The target was a DUF309 domain-containing protein from the Rhizobium/Agrobacterium group.

Target sequence: MPVDATIGSEEFLWGEDLFNHGYYWEAHEAWEGIWHISDKGSEIRAVLKGLILLSAAGVKIREGKRAAAMRHAGRAAGLFRNLADGQRHHFERALDIRLDMLAERAETTAAAPPALLGASRGRPEPVFEFILGSELAPPFT

Starting minibinder sequence: SEKVLSRLRFYTRKKFKFREAVERGDKEEIRRVLEEMEEFIRRFAEDPDFREFRKRMGVDRFVRRVRRYL

The two are predicted to dock like this:
Amino acid sequence: MPVDATIGSEEFLWGEDLFNHGYYWEAHEAWEGIWHISDKGSEIRAVLKGLILLSAAGVKIREGKRAAAMRHAGRAAGLFRNLADGQRHHFERALDIRLDMLAERAETTAAAPPALLGASRGRPEPVFEFILGSELAPPFT
Amino acid sequence: SEKVLSRLRFYTRKKFKFREAVERGDKEEIRRVLEEMEEFIRRFAEDPDFREFRKRMGVDRFVRRVRRYL
């Protein structure tokens, strides 16, 4: 599957909307579905793994599991930073954030998470202060 | 909750349909997306959970964007 077709797919967008609304387990599952069918060693597979790990970090932050959150965030950050330059722009457009900024935000949030009042507080609340994706900007071609 | 996820899935689908309709130049589908979004807002306007969803997910900004394509 070409990069543009994958990052433009409904399921990829679903993962972003879930993530932005704090449904980290569900975002993990949505992106994992695409990841399973992606080509091994591909840039899209690396980006999807990074997003999956970022979602896992969100789950661990909610659970108050600092060490696990930092491990997942660190792995995600490494994948985002190590992406080859040739396709980086495509992913940054789709995610509406620079990958180095995404890596930094993952690490800083896991290391100094927001004050959470415990897992029993009702509907999910986002722990990351950024929004993925540009829901308002369809492709111009 | 299942209610919030259902609303989110609906919204994701409308954003995706809008993107496809713009790519095809399908103004009738763009109009249908607008109509469905307006009904969605009307139906749940008084629900506090939906009011928060509406702000967080940029629903009004999306609707304004859709209108600009008509």
């Amino acid at each position: 599957m070409p990069v543009d077709a994958t990052i433009g797919s409904e399921e990829f967008l679903w993962g972003e909307d879930l993530f932005n609304h704090g449904y980290y387990w569900e975002a993990h599952e949505a992106w994992e579905g695409i990841w399973h069918i992606s080509d091994k060693g591909s840039e899209i597979r690396a980006v999807l793994k990074g997003l999956i790990l970022l979602s896992a970090a969100g789950v661990k932050i909610r659970e108050g599991k600092r060490a696990a959150a930092m491990r997942h965030a660190g792995r995600a950050a490494g994948l985002f930073r190590n992406l080859a330059d040739g396709q980086r722009h495509h992913f940054e457009r789709a995610l509406d954030i620079r990958l180095d900024m995404l890596a930094e935000r993952a690490e800083t949030t896991a290391a100094a998470p927001p004050a959470l009042l415990g897992a029993s507080r009702g509907r999910p609340e986002p722990v990351f202060e950024f929004i993925l994706g540009s829901e308002l900007a369809p492709p111009f071609t | 909750s299942e209610k919030v996820l259902s609303r989110l899935r609906f919204y994701t689908r409308k954003k995706f349909k809008f993107r496809e309709a713009v790519e095809r130049g399908d103004k009738e589908e763009i109009r249908r997306v607008l109509e469905e979004m307006e009904e969605f807002i009307r139906r749940f306007a008084e629900d506090p959970d939906f009011r928060e969803f509406r702000k967080r997910m940029g629903v009004d900004r999306f609707v304004r964007r859709v209108r600009r394509y008509l």

All structures and binding outcomes described here were computed, not measured.

The first design made the swap K15M in the binder's first helix, where the lysine formed a salt bridge with target D17 and lay against target E135. It ranked far lower than the start, and no reliable binding pose emerged. Methionine has a similar reach but no charge, so losing the pairing with D17 was the likely cause.

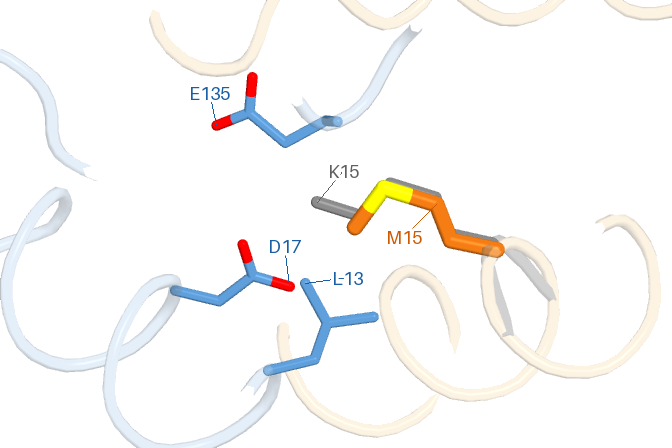
K15M laid onto the starting pose near target L13, D17 and E135, with the old side chain gray, the new one orange and target residues blue. These views use one predicted model apiece and draw its polar contacts as dashes; a bond that most other predictions lack is treated as absent in the text.

The start remained the working design and next received V4Q/M57L/R65K. On the target, the valine had touched H21 and Y23, the methionine D17 and H21, and the arginine L136. This design scored below the start. The glutamine only grazed Y23 and the leucine kept just H21, although the lysine hydrogen-bonded to the L136 backbone and binder L8 reached H21. Poorer packing at positions 4 and 57 may have outweighed those gains.

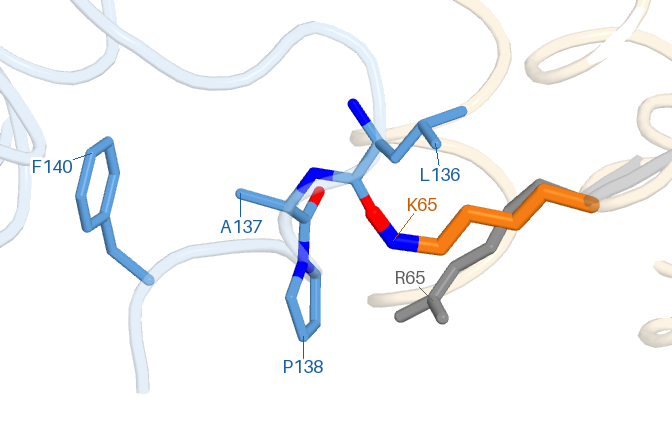
R65K beside target L136, A137, P138 and F140.

L8I/R61K/Y69L replaced a leucine resting on target W14, D17 and L18, an arginine with no consistent partner, and a tyrosine that skimmed target P138. The design ranked lower. On the target, the isoleucine traded L18 for H21 and Y23, the lysine met E135, and the new leucine found nothing lasting. A side chain branched so near the backbone may have fitted position 8 poorly, but that swap was not tested alone.

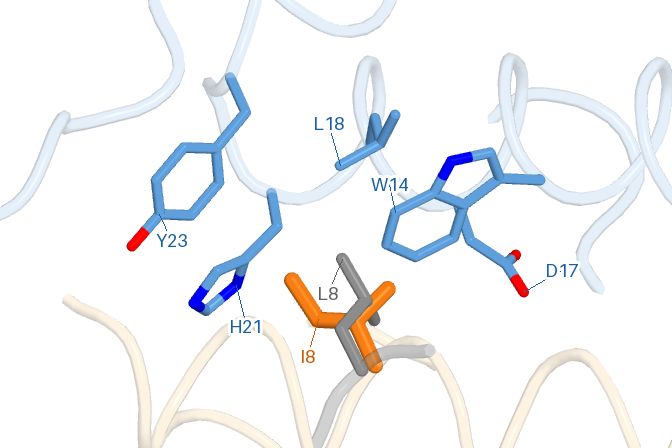
L8I among target W14, D17, L18, H21 and Y23.

In L5H/R9L/R65Q, binder L5 had leaned on target Y23, binder R9 had paired with target E11 while lying across target W14, and binder R65 had touched target L136. The result scored far below the start and could not be placed reliably. Removing the salt bridge to E11 was a plausible cause, perhaps compounded by a more polar residue at position 5.

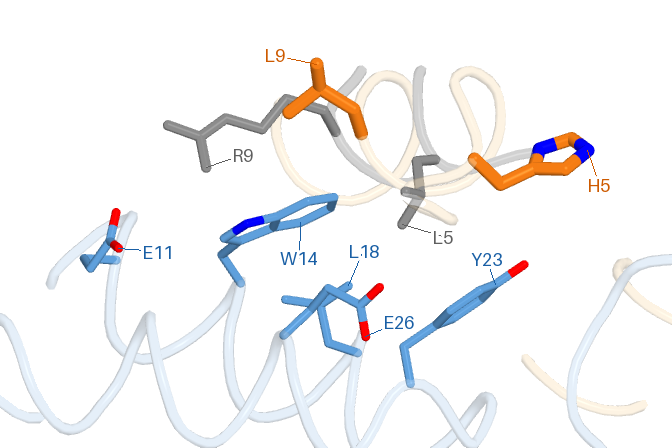
L5H and R9L near target E11, W14, L18, Y23 and E26.

Next came T12Y/R19A/E52D. The threonine had sat against target L13 and W14 and hydrogen-bonded to target D17; the arginine had bonded to the backbone of target G8, and the glutamate had paired with target R123. This design ranked far lower, without a dependable pose. Tyrosine was probably too large for the threonine's place, though shortening the other side chains could also have cost polar contacts.

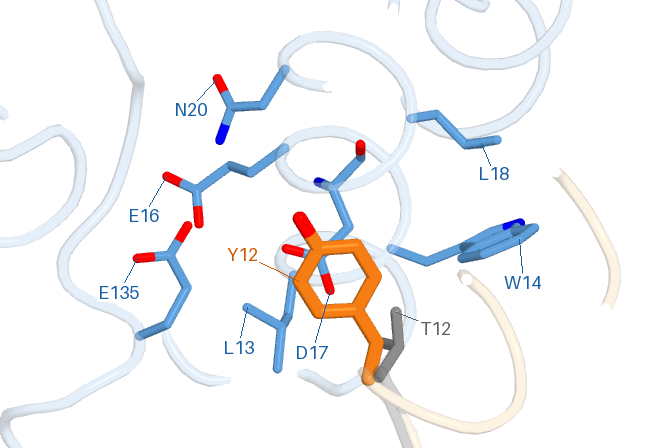
T12Y laid onto the starting pose, with target residues including L13, W14, D17 and L18.

F18A trimmed a first-helix phenylalanine that had no persistent contact with the target. It scored above the start and became the working design. The alanine made no regular contact either, but binder V66 now reached target L136. Removing the ring may have let the binder's helices settle differently, an indirect effect that the contacts could not establish.

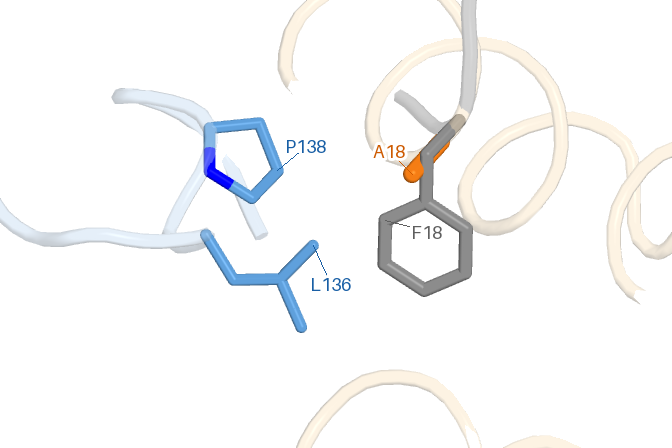
F18A with target L136 and P138.

On that background, F16H exchanged the ring lying over target S9 and E10. It ranked about level with the working design and was not kept. Histidine preserved the packing and added hydrogen bonds to the backbone of target G8 and E10. Those bonds may only have repaid the cost of taking polar groups out of water.

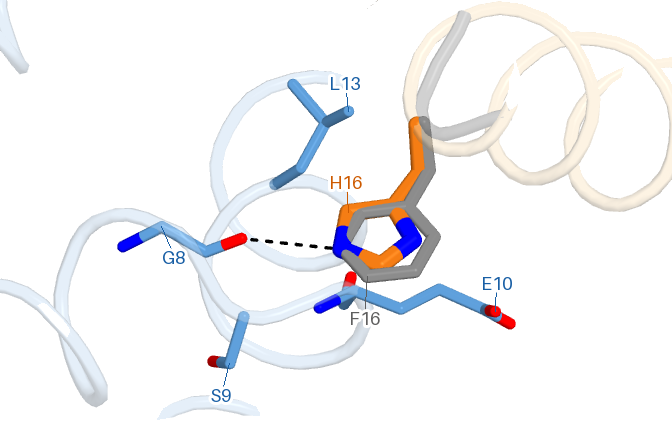
F16H beside target G8, S9, E10 and L13.

L5F/F16H/R61V combined that swap with changes to the leucine on target Y23 and to binder R61, which in the working design paired with target E135. The combination ranked lower. The new phenylalanine spread over target W14, L18, Y23 and E26, histidine repeated its backbone bonds, and valine touched E135 without a salt bridge. Since F16H alone had been neutral, the lost charge pair or the bulk at position 5 seemed the likelier cause.

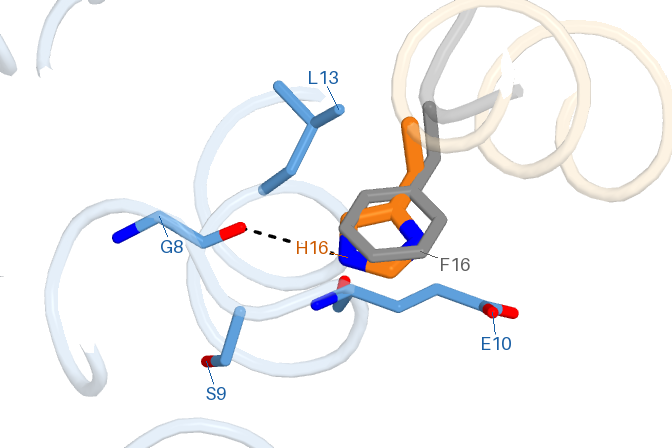
F16H, from L5F/F16H/R61V, near target G8, S9, E10 and L13.

L5R changed only the leucine resting on target Y23, and it scored below the working design. The arginine left Y23 to contact target W14 and pair with target E26. Meanwhile binder R9 lost its salt bridge to target E11, and binder R19 and F62 lost their packing on target P138 and L136, respectively. The new charge pair apparently did not compensate for what it disturbed.

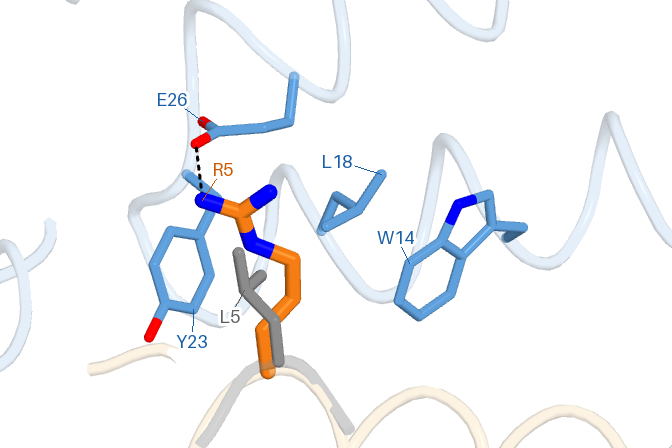
L5R among target W14, L18, Y23 and E26.

F16E/D49N/F62Y altered the ring over target S9 and E10, an aspartate that brushed target R121, and a phenylalanine against target E135 and L136. It ranked far lower than the working design, and its pose was uncertain. Putting a carboxylate beside E10 while removing the ring at position 16 was the most obvious chemical conflict, although the swaps were not separated.

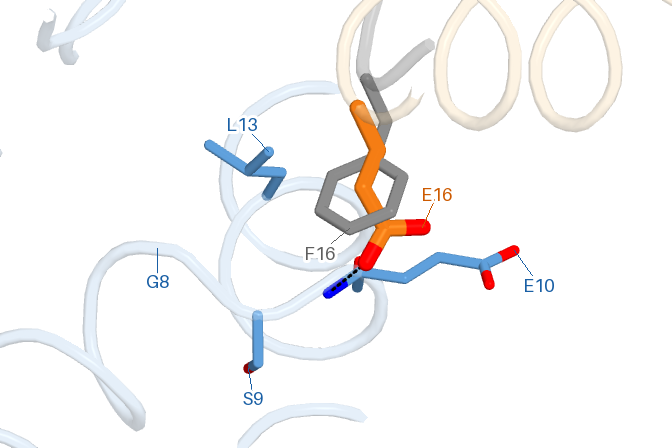
F16E near target G8, S9, E10 and L13.

Before R19F/E52R/R56P, binder R19 had bonded to the target's G8 backbone and touched its P138 and P139, while binder E52 had grazed target R121. Binder R56 had bonded to the target's N20 backbone and rested on its P126, close to its positively charged R123. The design scored far below the working design. The pose shifted: phenylalanine met target L13, A137, P139 and F140, the new arginine faced R121 and R123, and proline had no stable partner. The binder's fourth helix also lost contacts with target E135 and L136. Charge repulsion and a proline within a helix were both plausible contributors.

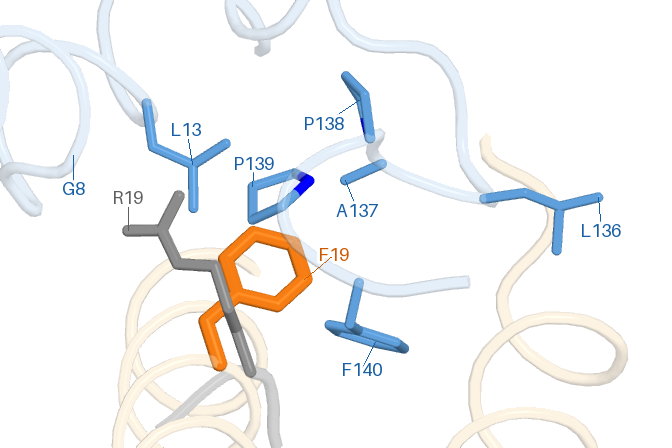
R19F with target G8, L13 and L136 through F140.

F16W/R56V/V59I changed the ring over target S9 and E10, the arginine near target R123, and a valine with no regular target contact. It ranked higher and became the working design, retaining F18A. Tryptophan kept the packing and bonded to the backbone of target G8, the new valine just brushed target H21, and isoleucine stayed off the interface. Some contacts disappeared, including the salt bridge from binder R61 to target E135. Relief of the repulsion near R123, the larger ring or better internal packing could each have helped.

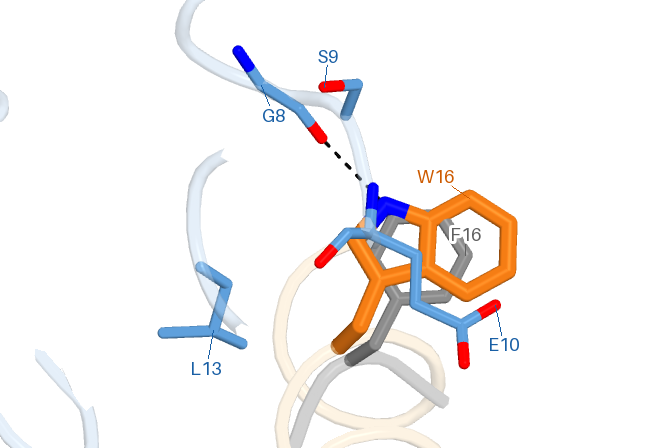
F16W beside target G8, S9, E10 and L13.

W16H/M57L/D60E replaced the tryptophan at target G8, S9 and E10, the methionine on target H21, and an aspartate with no consistent target partner. It scored below the working design. Histidine held the tryptophan's contacts, but the leucine left H21 and only skimmed target E135, while binder L8 picked up H21. M57L had now appeared in two lower-ranking designs, suggesting, without proving, that methionine suited this site better.

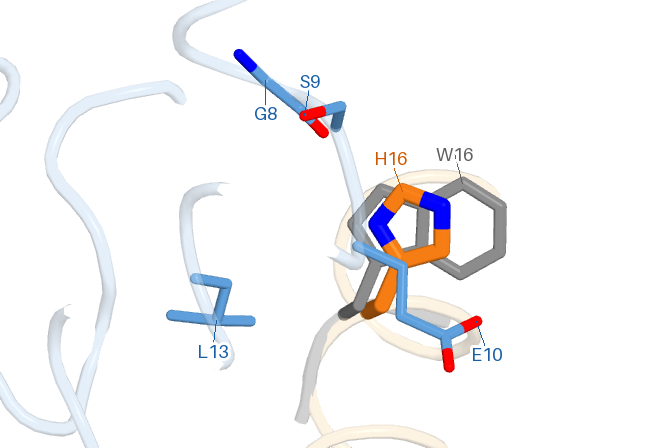
W16H, from W16H/M57L/D60E, near target G8, S9, E10 and L13.

L8Y/E20L/E23N involved the leucine on target W14, D17 and L18, a glutamate that grazed target G8, and another without a lasting contact. The design ranked far lower and yielded no trustworthy pose. A rigid tyrosine ring may have been too bulky for position 8, although removing the glutamates also changed the binder's surface charge.

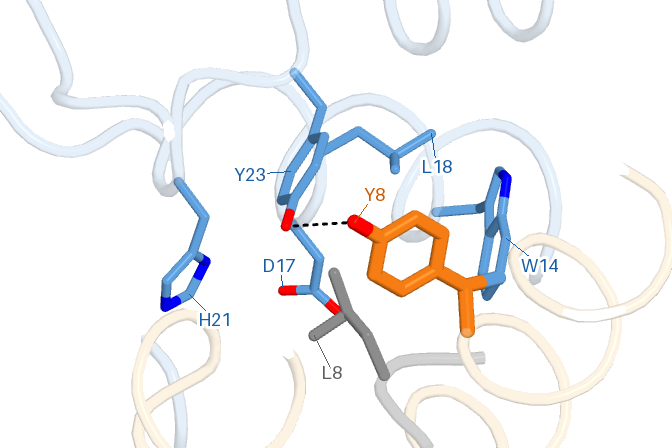
L8Y among target W14, D17, L18, H21 and Y23.

L8Y/R9L/R19W changed the same leucine, the arginine engaging target E11 and W14, and binder R19, which by now only brushed target I7, L13, S134 and L136. It too scored far below the working design, with no convincing placement. Both L8Y and R9L had appeared in earlier large drops, so crowding and the loss of the E11 salt bridge remained suspects together.

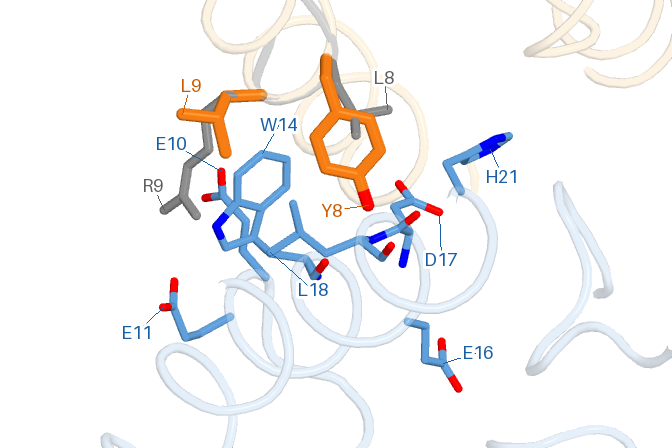
L8Y and R9L laid onto the working design's pose, with target residues including E11, W14, D17 and L18.

E23R reversed the charge of a binder residue that had no steady partner on the target. It ranked about the same, and the working design stayed as it was. The arginine found no partner either, although binder R61 regained its salt bridge to target E135. Position 23 probably lay too far out for its charge to matter much.

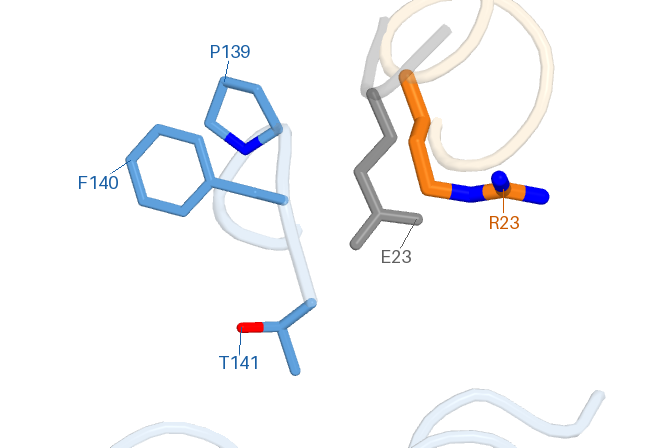
E23R with target P139, F140 and T141.

W16H alone replaced the tryptophan that bonded to the target's G8 backbone and covered its S9 and E10. It scored about level with the working design and was not carried forward. Histidine kept those contacts and added a bond to the E10 backbone. The rings thus seemed largely interchangeable, which pointed to M57L or D60E for the drop with W16H/M57L/D60E, and hinted that the gain with F16W/R56V/V59I owed more to its other swaps.

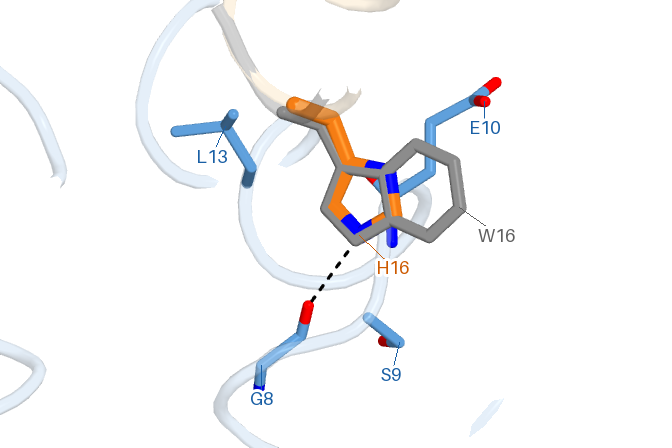
W16H beside target G8, S9, E10 and L13.

L8M/R61K/F62Y replaced the leucine on target W14, D17 and L18, an arginine then lacking a stable contact, and a phenylalanine that only just reached target L136. It ranked higher and became the working design. Methionine kept the leucine's partners and added target H21 and Y23, tyrosine settled against target E135 and L136, and lysine remained unengaged. A flexible, unbranched chain may have filled position 8 more fully, but the tyrosine's packing could equally have contributed. R61K and F62Y had each appeared in a lower-ranking design, a reminder that a combination's result need not hold for each of its swaps.

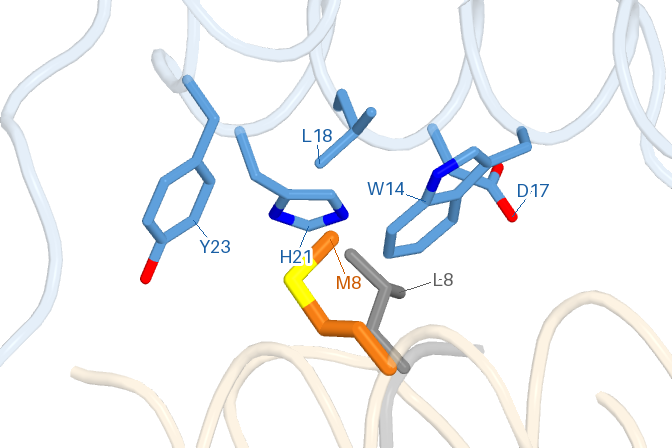
L8M among target W14, D17, L18, H21 and Y23.

The best design overall therefore carried L8M/F16W/F18A/R56V/V59I/R61K/F62Y. It ranked far higher than the start, and its interface was predicted with confidence.

Final sequence: SEKVLSRMRFYTRKKWKAREAVERGDKEEIRRVLEEMEEFIRRFAEDPDFREFRKVMGIDKYVRRVRRYL

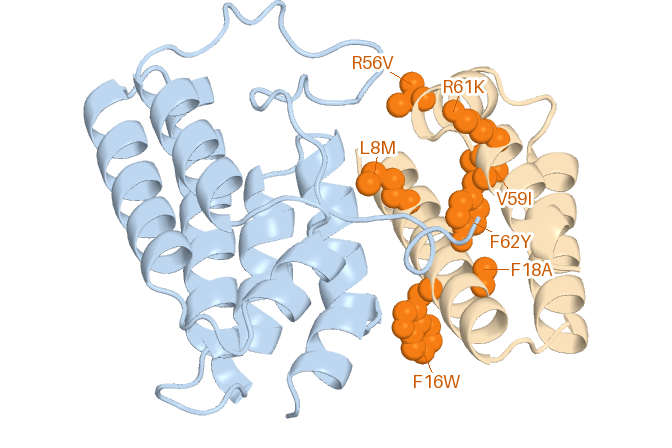
The final complex, with the target pale blue, the binder pale orange and side chains that differ from the start shown as orange spheres.

The predictions favored a binder whose first helix met the target's acidic residues with positive charge: binder R9, R13 and K15 paired with target E11, E10 and D17, respectively. The evidence was clearest for K15, where a single swap caused a large drop. Among those charges, the favored designs kept a small hydrogen-bonding threonine at position 12 and leucine at position 5 against target Y23, and the best placed a flexible methionine at position 8 across target W14, L18, H21 and Y23. Position 16 accepted phenylalanine, histidine or tryptophan over target S9 and E10, with no evident reward for extra hydrogen bonds.

Around that helix, the predictions favored binder M57 on target H21, an acidic residue at 52 and a neutral one at 56 near target R123, and binder Y62, R65 and Y69 gathered around target L136. Alanine at binder position 18 helped without a direct contact. They argued against removing the charge at 15 or putting arginine at 5. On the less certain evidence of combined swaps, they also disfavored tyrosine at 8 or 12, leucine at 9 or 57, an acid at 16, arginine at 52 and proline at 56.